Scientist: The target is a thiamine-binding protein domain-containing protein from Halogeometricum borinquense.

Target sequence: MTVIARFEVIPVHDGSLSEDIAQAINALDDFDISYELTATDTVIEADDVDEVFGAVQAAHKAVEGNRVISSVEIDEQRDREQHVEDRIESVASVLGREPKGE

Starting nanobody, with both chains numbered sequentially: QVQLVESGGGLVQAGDSLTLSCAASGRTDSINAVGWFRQHPGKEREFVASIRWDNGRTYYADSVKGRFTISRDDVKNMVYLQMNSLKPEDTAVYYCAAQTRIRGPRRARDYDYWGQGTQVTVSS

Predicted structure:
């Protein structure tokens, strides 16, 4: 069973993010997950959704500042294995337009 | 772009110590972490220990905590695995691996460059 998540943490300020990223990485490294930090986001892969939630909570808390905004998208496939490299075809069908009430 | 060469494996008795070495060459300025993994016969590679290049933080599998120590010499681009109180269960091929993008430090799939491996055999 595999969980894939997309994670962003955004401290509300206009300065450099390098120190914030370093603190988030230190927190993530304590968990049994795979992740890749890119210029725009972090993709996480784990066998257990509890590791994902623990990791993103720890990363959010590790970022300093008066206001921190985080986004987490979690995709857990319970009846088959999935991996990040397999997602492009499946995600294309899921990322169709979501209706929104206005 | 990164080459890794392991050394220091061999045959020892239970309770002995061994130190493995990993020499890194090539684009070593691009390394973010180095790890040691091991493969028991017929099994997948499992995490042993890793070290972050920039801040020196270390990570260990539960099965080796308190017995193994990972360290580095950043001048020589060497990583060491000091293995104490060896058990027959530690018998495996040990691999040094490096990652050059920021990824998790604990899983084999997050490492892009691999050495050829060195055999460690612990007799009872």
């Amino acid at each position: 069973m595999t969980v894939i998540a997309r994670f962003e943490v955004i401290p509300v300020h206009d300065g450099s993010l390098s120190e914030d990223i370093a603190q988030a990485i230190n927190a993530l490294d304590d968990f049994d997950i795979s992740y890749e930090l890119t210029a725009t986001d972090t993709v996480i892969e784990a066998d257990d959704v509890d590791e994902v939630f623990g990791a993103v909570q720890a990363a959010h808390k590790a970022v300093e500042g008066n206001r921190v905004i985080s986004s987490v998208e979690i995709d857990e496939q319970r009846d088959r294995e999935q991996h990040v490299e397999d997602r492009i075809e499946s995600v294309a069908s899921v990322l169709g337009r979501e209706p929104k009430g206005e | 772009q990164v080459q890794l060469v392991e050394s220091g494996g061999g045959l020892v008795q239970a309770g002995d110590s061994l130190t493995l070495s990993c020499a890194a060459s090539g684009r070593t300025d691009s390394i973010n972490a180095v790890g040691w993994f091991r493969q028991h016969p017929g099994k997948e590679r499992e995490f042993v220990a890793s070290i972050r290049w920039d801040n020196g933080r270390t990570y260990y599998a539960d099965s080796v905590k308190g017995r193994f120590t990972i360290s580095r010499d950043d001048v020589k681009n060497m990583v060491y695995l000091q293995m104490n109180s060896l058990k027959p269960e530690d018998t495996a091929v040990y691999y040094c691996a490096a990652q050059t993008r920021i990824r998790g430090p604990r899983r084999a799939r997050d490492y892009d460059y691999w050495g050829q491996g060195t055999q460690v055999t612990v007799s009872s």

All structures and outcomes here come from predictions, not from measured affinities.

What does P105I do in the binder's CDR3?

Colleague: P105 rests against target D29. The mutant scores about level with the starting design, which remains our template, the best design so far. Isoleucine keeps that contact. Binder R103 gains a backbone hydrogen bond while R57, Y59 and R109 lose contacts, so the effects may cancel.

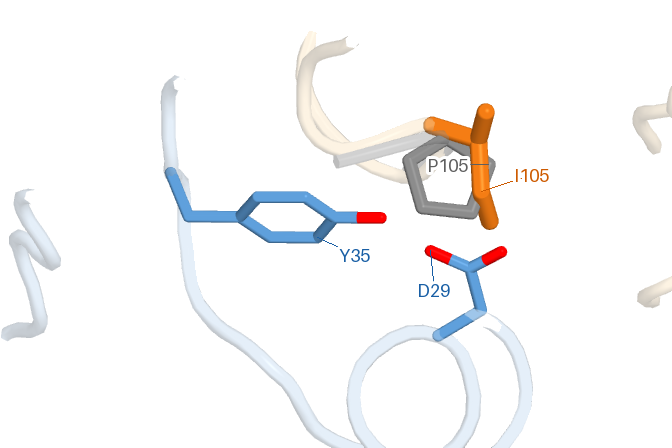
P105I beside target D29 and Y35, with the old side chain gray, the new one orange and target residues blue. Only one of the repeated predictions is pictured each time, with dashes for its possible hydrogen bonds; some don't hold up in repeat predictions, and the text doesn't count them.

Scientist: Binder D110 touches target S34 and hydrogen-bonds to it. How does D110Y fare?

Colleague: Predicted binding is far weaker. The mutant cannot be placed reliably on the target, so its contacts are unknown. A bulky ring may fit poorly where a short carboxylate meets the serine.

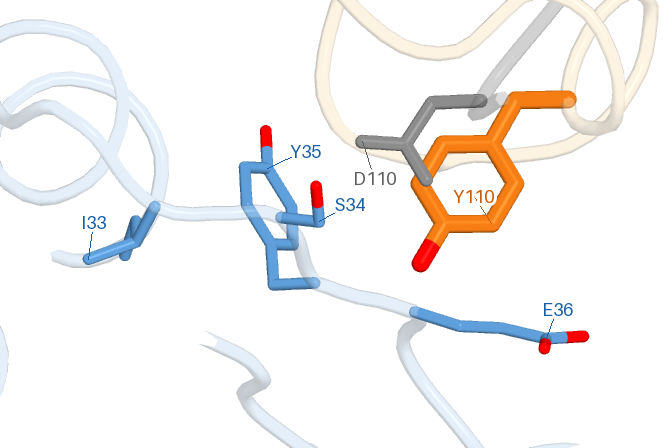
D110Y with target I33, S34, Y35 and E36.

Scientist: And D110F, at the same contact with target S34?

Colleague: It also scores far below the template, with no dependable structure. The ring does poorly with or without a hydroxyl, which suggests that this spot suits a small hydrogen-bond acceptor. D110 stays.

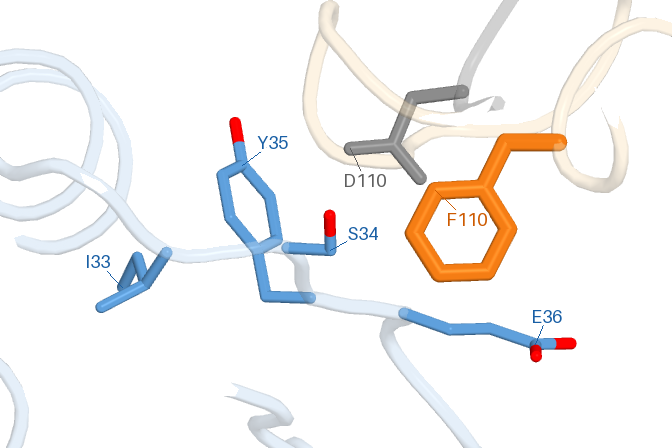
D110F with target residues I33 through E36.

Scientist: What about reversing a charge with R106D?

Colleague: Binder R106 hydrogen-bonds to the backbone of target D29 and lies against target D30. The change is predicted to diminish binding. Aspartate makes no lasting contact, and other contacts rearrange, with binder I102 leaving target I25. Probably it is too short to reach and is repelled by this acidic stretch of helix.

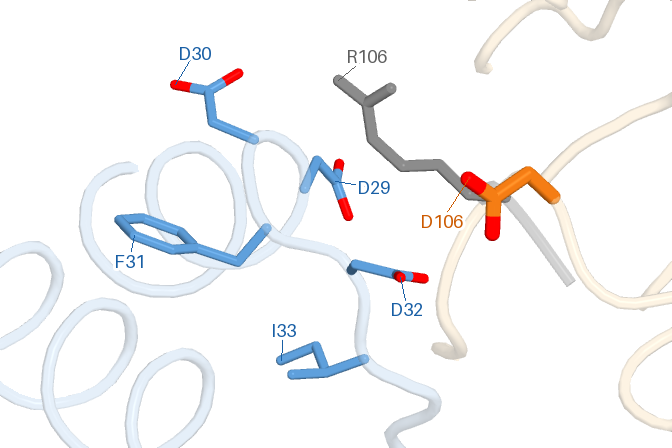
R106D near target residues D29 through I33.

Scientist: Binder R101 forms a salt bridge with target E36. What happens with R101Q?

Colleague: Predicted binding is stronger, and this mutant becomes the template. Glutamine has no persistent contact with the target, and the salt bridge from binder R57 to target D30 disappears too. The contacts don't explain the gain.

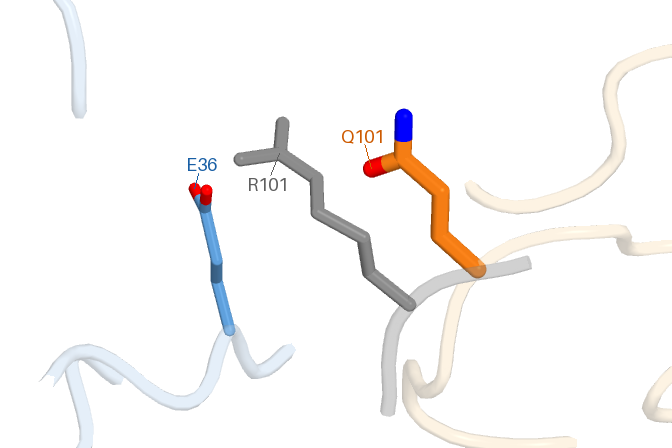
R101Q beside target E36.

Scientist: Suppose R57Q, I102K and R106G come together.

Colleague: In the template, R57 leans on target N26, I102 grazes target Y35, E36 and L37, and R106 engages target D29 and D30. The mutant is expected to be a much weaker binder and is dropped. No trustworthy arrangement emerges. Losing the R106 side chain or putting a charge near hydrophobic residues could matter, but no single change can be blamed.

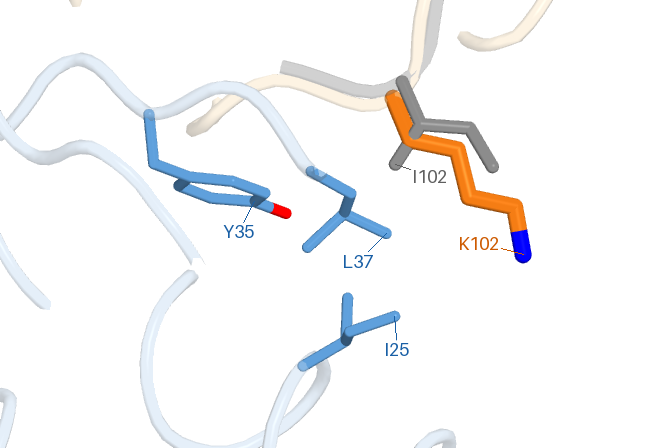
I102K, with the mutant laid onto the earlier design's pose, near target I25, Y35 and L37.

Scientist: Binder Q99 has no stable contact with the target. How does Q99M compare?

Colleague: It scores below the template. Methionine makes no regular contact either, so the interface offers no explanation. Glutamine might help support the base of CDR3, though that is a guess.

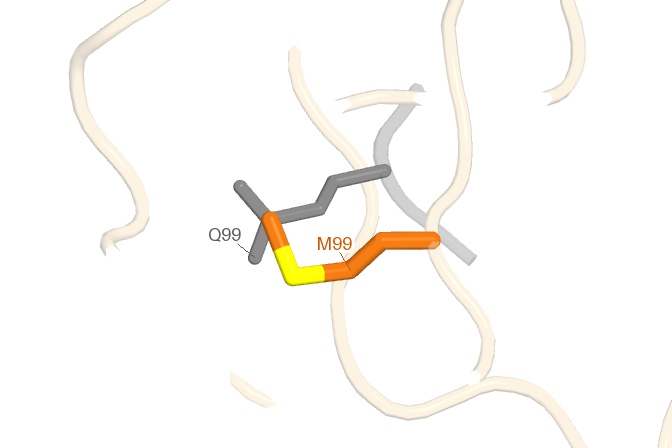
Q99M, with no target residue close enough to be drawn.

Scientist: What does I102F do?

Colleague: Binder I102 only brushes target Y35, E36 and L37. Phenylalanine is predicted to boost binding, so it joins Q101 in the template. Its ring settles against target D29 and Y35. Binder R103 gains a backbone hydrogen bond with target Y35, R57 bonds to target N26, and R107 reaches target A46, although binder R52 and R107 lose salt bridges. The broad aromatic face may seat the loop better along the target's strand.

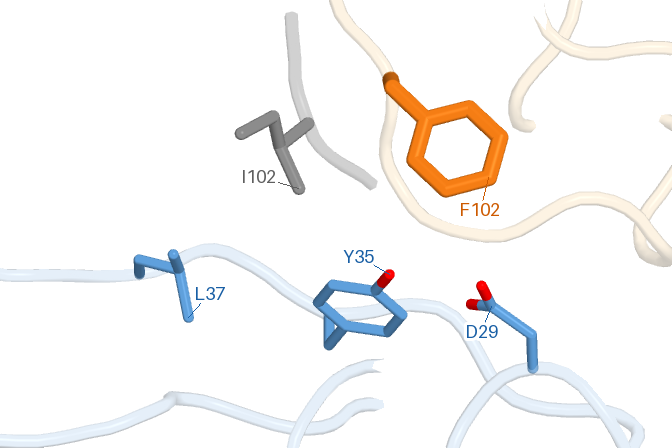
I102F among target D29, Y35 and L37.

Scientist: How about Y59N in CDR2, together with R103L and R109K in CDR3?

Colleague: Y59 touches and hydrogen-bonds to target D29, and R103 pairs backbone to backbone with target Y35. R109 has a salt bridge to target E45 and a hydrogen bond to target H83. This mutant is expected to be a stronger binder, and all three changes carry forward.

N59 hydrogen-bonds to target D30 and to the backbone of target D29. L103 keeps the backbone pairing, which needs no arginine side chain, and K109 keeps the salt bridge but not the histidine contact. Binder Q101 now bonds to target E36, and R106 to the backbone of target D30. A better polar fit around the helix may help, but the credit belongs to the set.

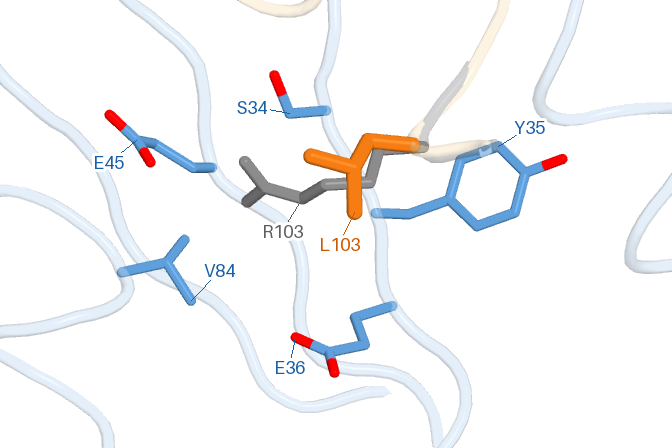
R103L with target S34, Y35, E36, E45 and V84.

Scientist: What is the effect of R107Q?

Colleague: Binder R107 lies against target D32, I33, S34 and A46. It also hydrogen-bonds to the target's S34 and E45 backbone, and forms a salt bridge with its D47. With glutamine, predicted binding is far weaker. The nanobody sits differently, and Q107 finds no steady partner. Arginine's length, charge and multiple hydrogen-bond donors probably make it an anchor that a shorter, neutral amide cannot replace.

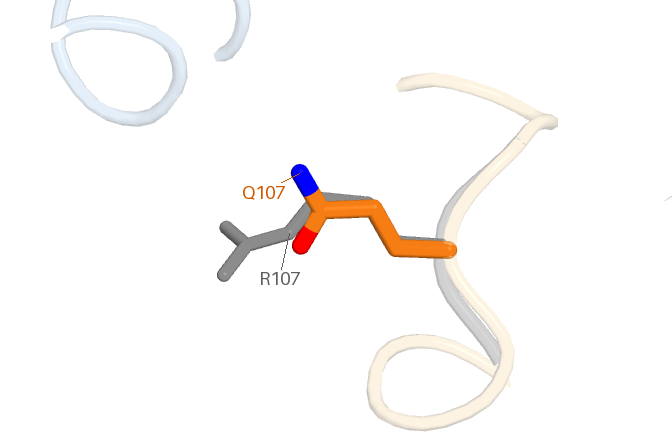
R107Q, with the old binder laid onto the new pose and no target residue close enough to be drawn.

Scientist: Binder G104 makes only glancing contact with target D29 and Y35. What about G104Y?

Colleague: That scores far below the template, and its placement on the target is uncertain. Glycine may be valuable for taking up so little room, or for allowing a backbone shape that other residues resist. Light contact need not mean there is space to fill.

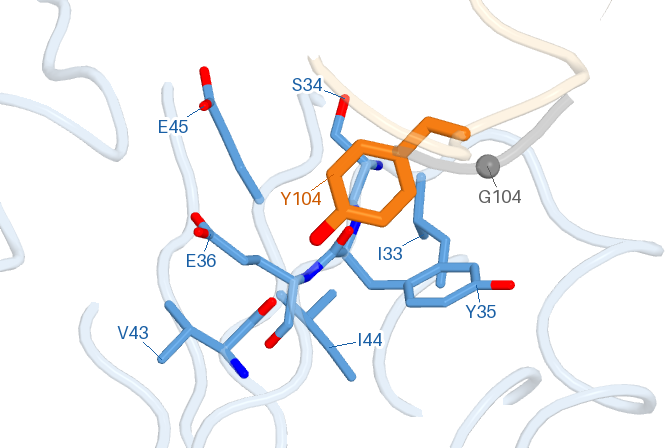
G104Y, with the mutant laid onto the earlier design's pose, near target I33 through E36 and V43 through E45.

Scientist: Binder P105 still rests on target D29. How does P105G do?

Colleague: It is predicted to diminish binding greatly, and no reliable complex results. Glycine removes both the ring that meets the target and its restraint on the backbone, which may leave the loop too loose.

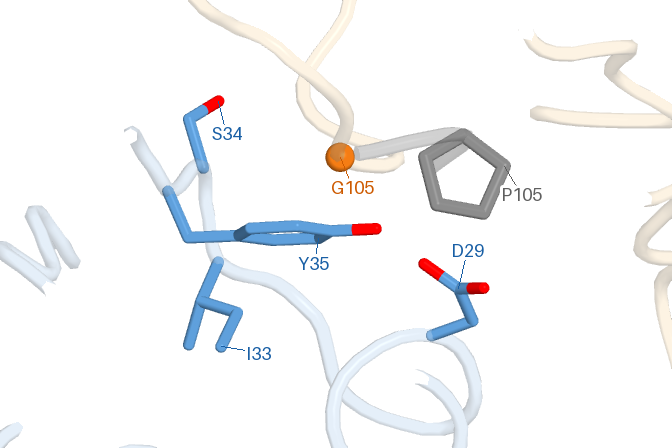
P105G near target D29, I33, S34 and Y35.

Scientist: And P105L, at that same contact with target D29?

Colleague: Predicted binding is much weaker here too. Leucine still touches target D29, but binder N59 no longer lies against that residue, R106 loses its bond to that residue's backbone, and Q101 lets go of target E36. New contacts from binder R52 and L103 don't compensate. Proline may position its neighbors in this template. Isoleucine is tolerated in the starting design, so the need for proline may depend on the replacement's shape or on the surrounding sequence.

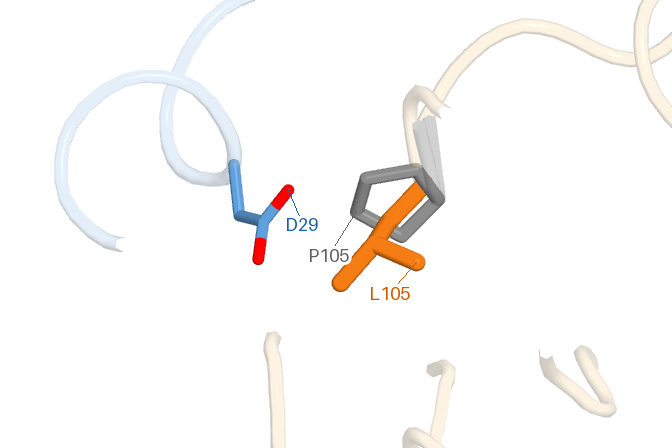
P105L beside target D29.

Scientist: Binder Q101 hydrogen-bonds to target E36 in the template. What does Q101M give?

Colleague: Predicted binding is essentially unchanged, and the template keeps glutamine. Methionine only skims target E36, which suggests that the hydrogen bond adds little. Both neutral side chains seem acceptable here.

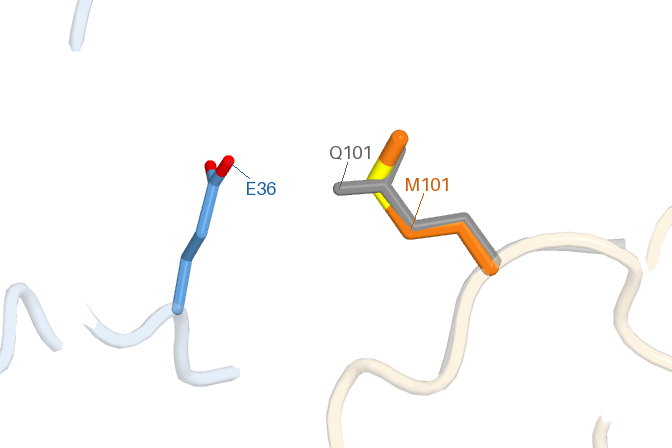
Q101M beside target E36.

Scientist: What about F102T?

Colleague: In the current template, F102 lightly touches target D29 and Y35. The mutant scores below it. Threonine retains just a faint contact with target Y35. Binder L103 and D110 gain contacts, while Q101 loses its hydrogen bond and R107 no longer lies against target S34. A small polar side chain probably covers this surface less well than the ring.

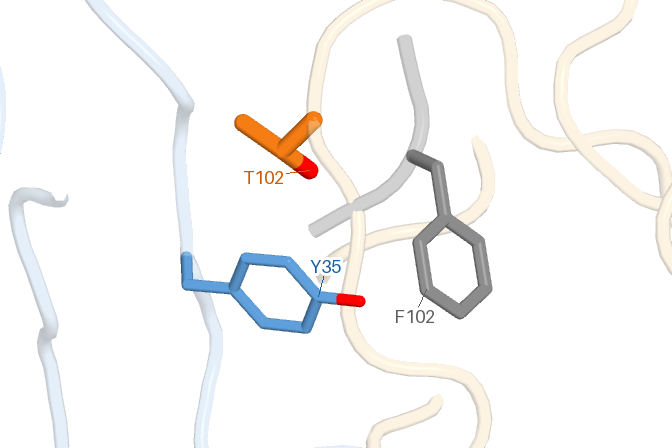
F102T near target Y35, with the old binder laid onto the new pose.

Scientist: How do R57M, G104A and P105F fare together?

Colleague: R57 sits against target N26, G104 grazes target D29 and Y35, and P105 meets target D29. The combination is expected to be a far weaker binder, with no convincing placement. Disturbing the glycine and proline pair would fit the single mutants on this template, but these three effects cannot be separated.

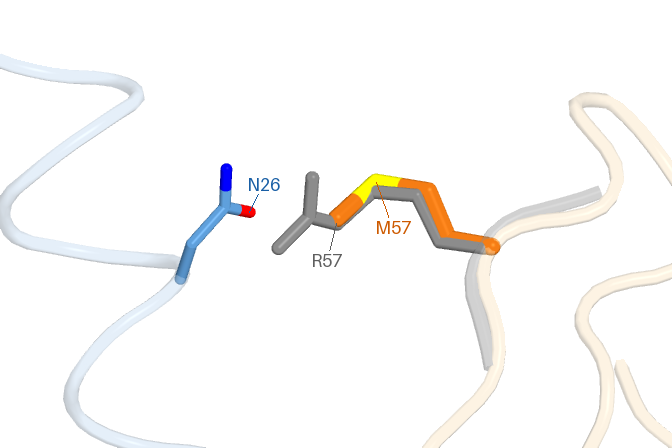
R57M near target N26, with the mutant laid onto the earlier design's pose.

Scientist: And F102L, replacing the ring that brushes target D29 and Y35?

Colleague: Predicted binding is weaker, so F102 stays. Leucine does nestle against target Y35, and binder R52 gains bonds to target N26 and D29, but binder R107 slips away from target A46. Since isoleucine, threonine and leucine all trail phenylalanine, ring size or flatness may matter more than hydrophobicity alone.

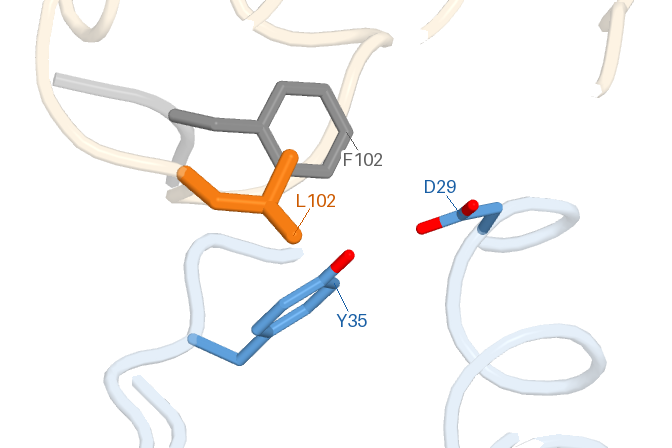
F102L beside target D29 and Y35.

Scientist: Which design comes out best overall?

Colleague: The template carrying Y59N, R101Q, I102F, R103L and R109K. It scores far above the starting design, and its interface is predicted with confidence.

Final sequence: QVQLVESGGGLVQAGDSLTLSCAASGRTDSINAVGWFRQHPGKEREFVASIRWDNGRTNYADSVKGRFTISRDDVKNMVYLQMNSLKPEDTAVYYCAAQTQFLGPRRAKDYDYWGQGTQVTVSS

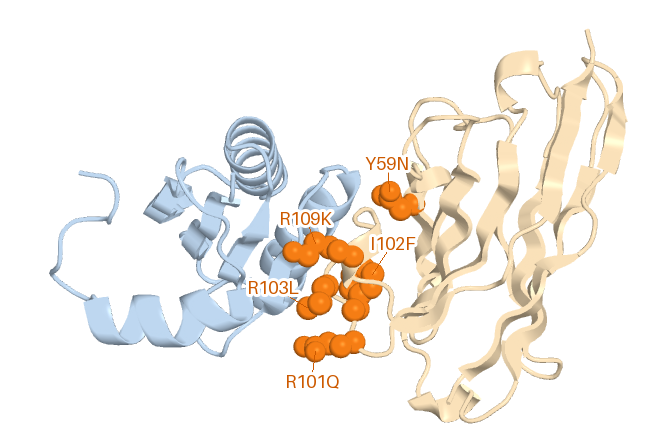
The whole final complex, with the target pale blue, the binder pale orange and side chains that differ from the start as orange spheres.

Scientist: So what does this target want from a binder?

Colleague: The predictions favor a CDR3 that meets this acidic surface with well-placed positive charges: R106 at target D29 and D30, R107 reaching target D47, and a basic residue at 109 facing target E45. Not every salt bridge pays, since a neutral residue is preferred at binder position 101.

They also favor phenylalanine at binder position 102, a backbone hydrogen bond from 103 to target Y35, and a small polar D110 at target S34. In CDR2, R57 rests on target N26 and N59 bonds to the acidic helix, although N59, L103 and K109 are supported only as a group.

The binder changes to avoid are an acid at 106, glutamine at 107, aromatic bulk at 104 or 110, smaller side chains at 102, and methionine at 99. In the final loop, the predictions favor keeping G104 and P105, which probably hold the contacting residues in place.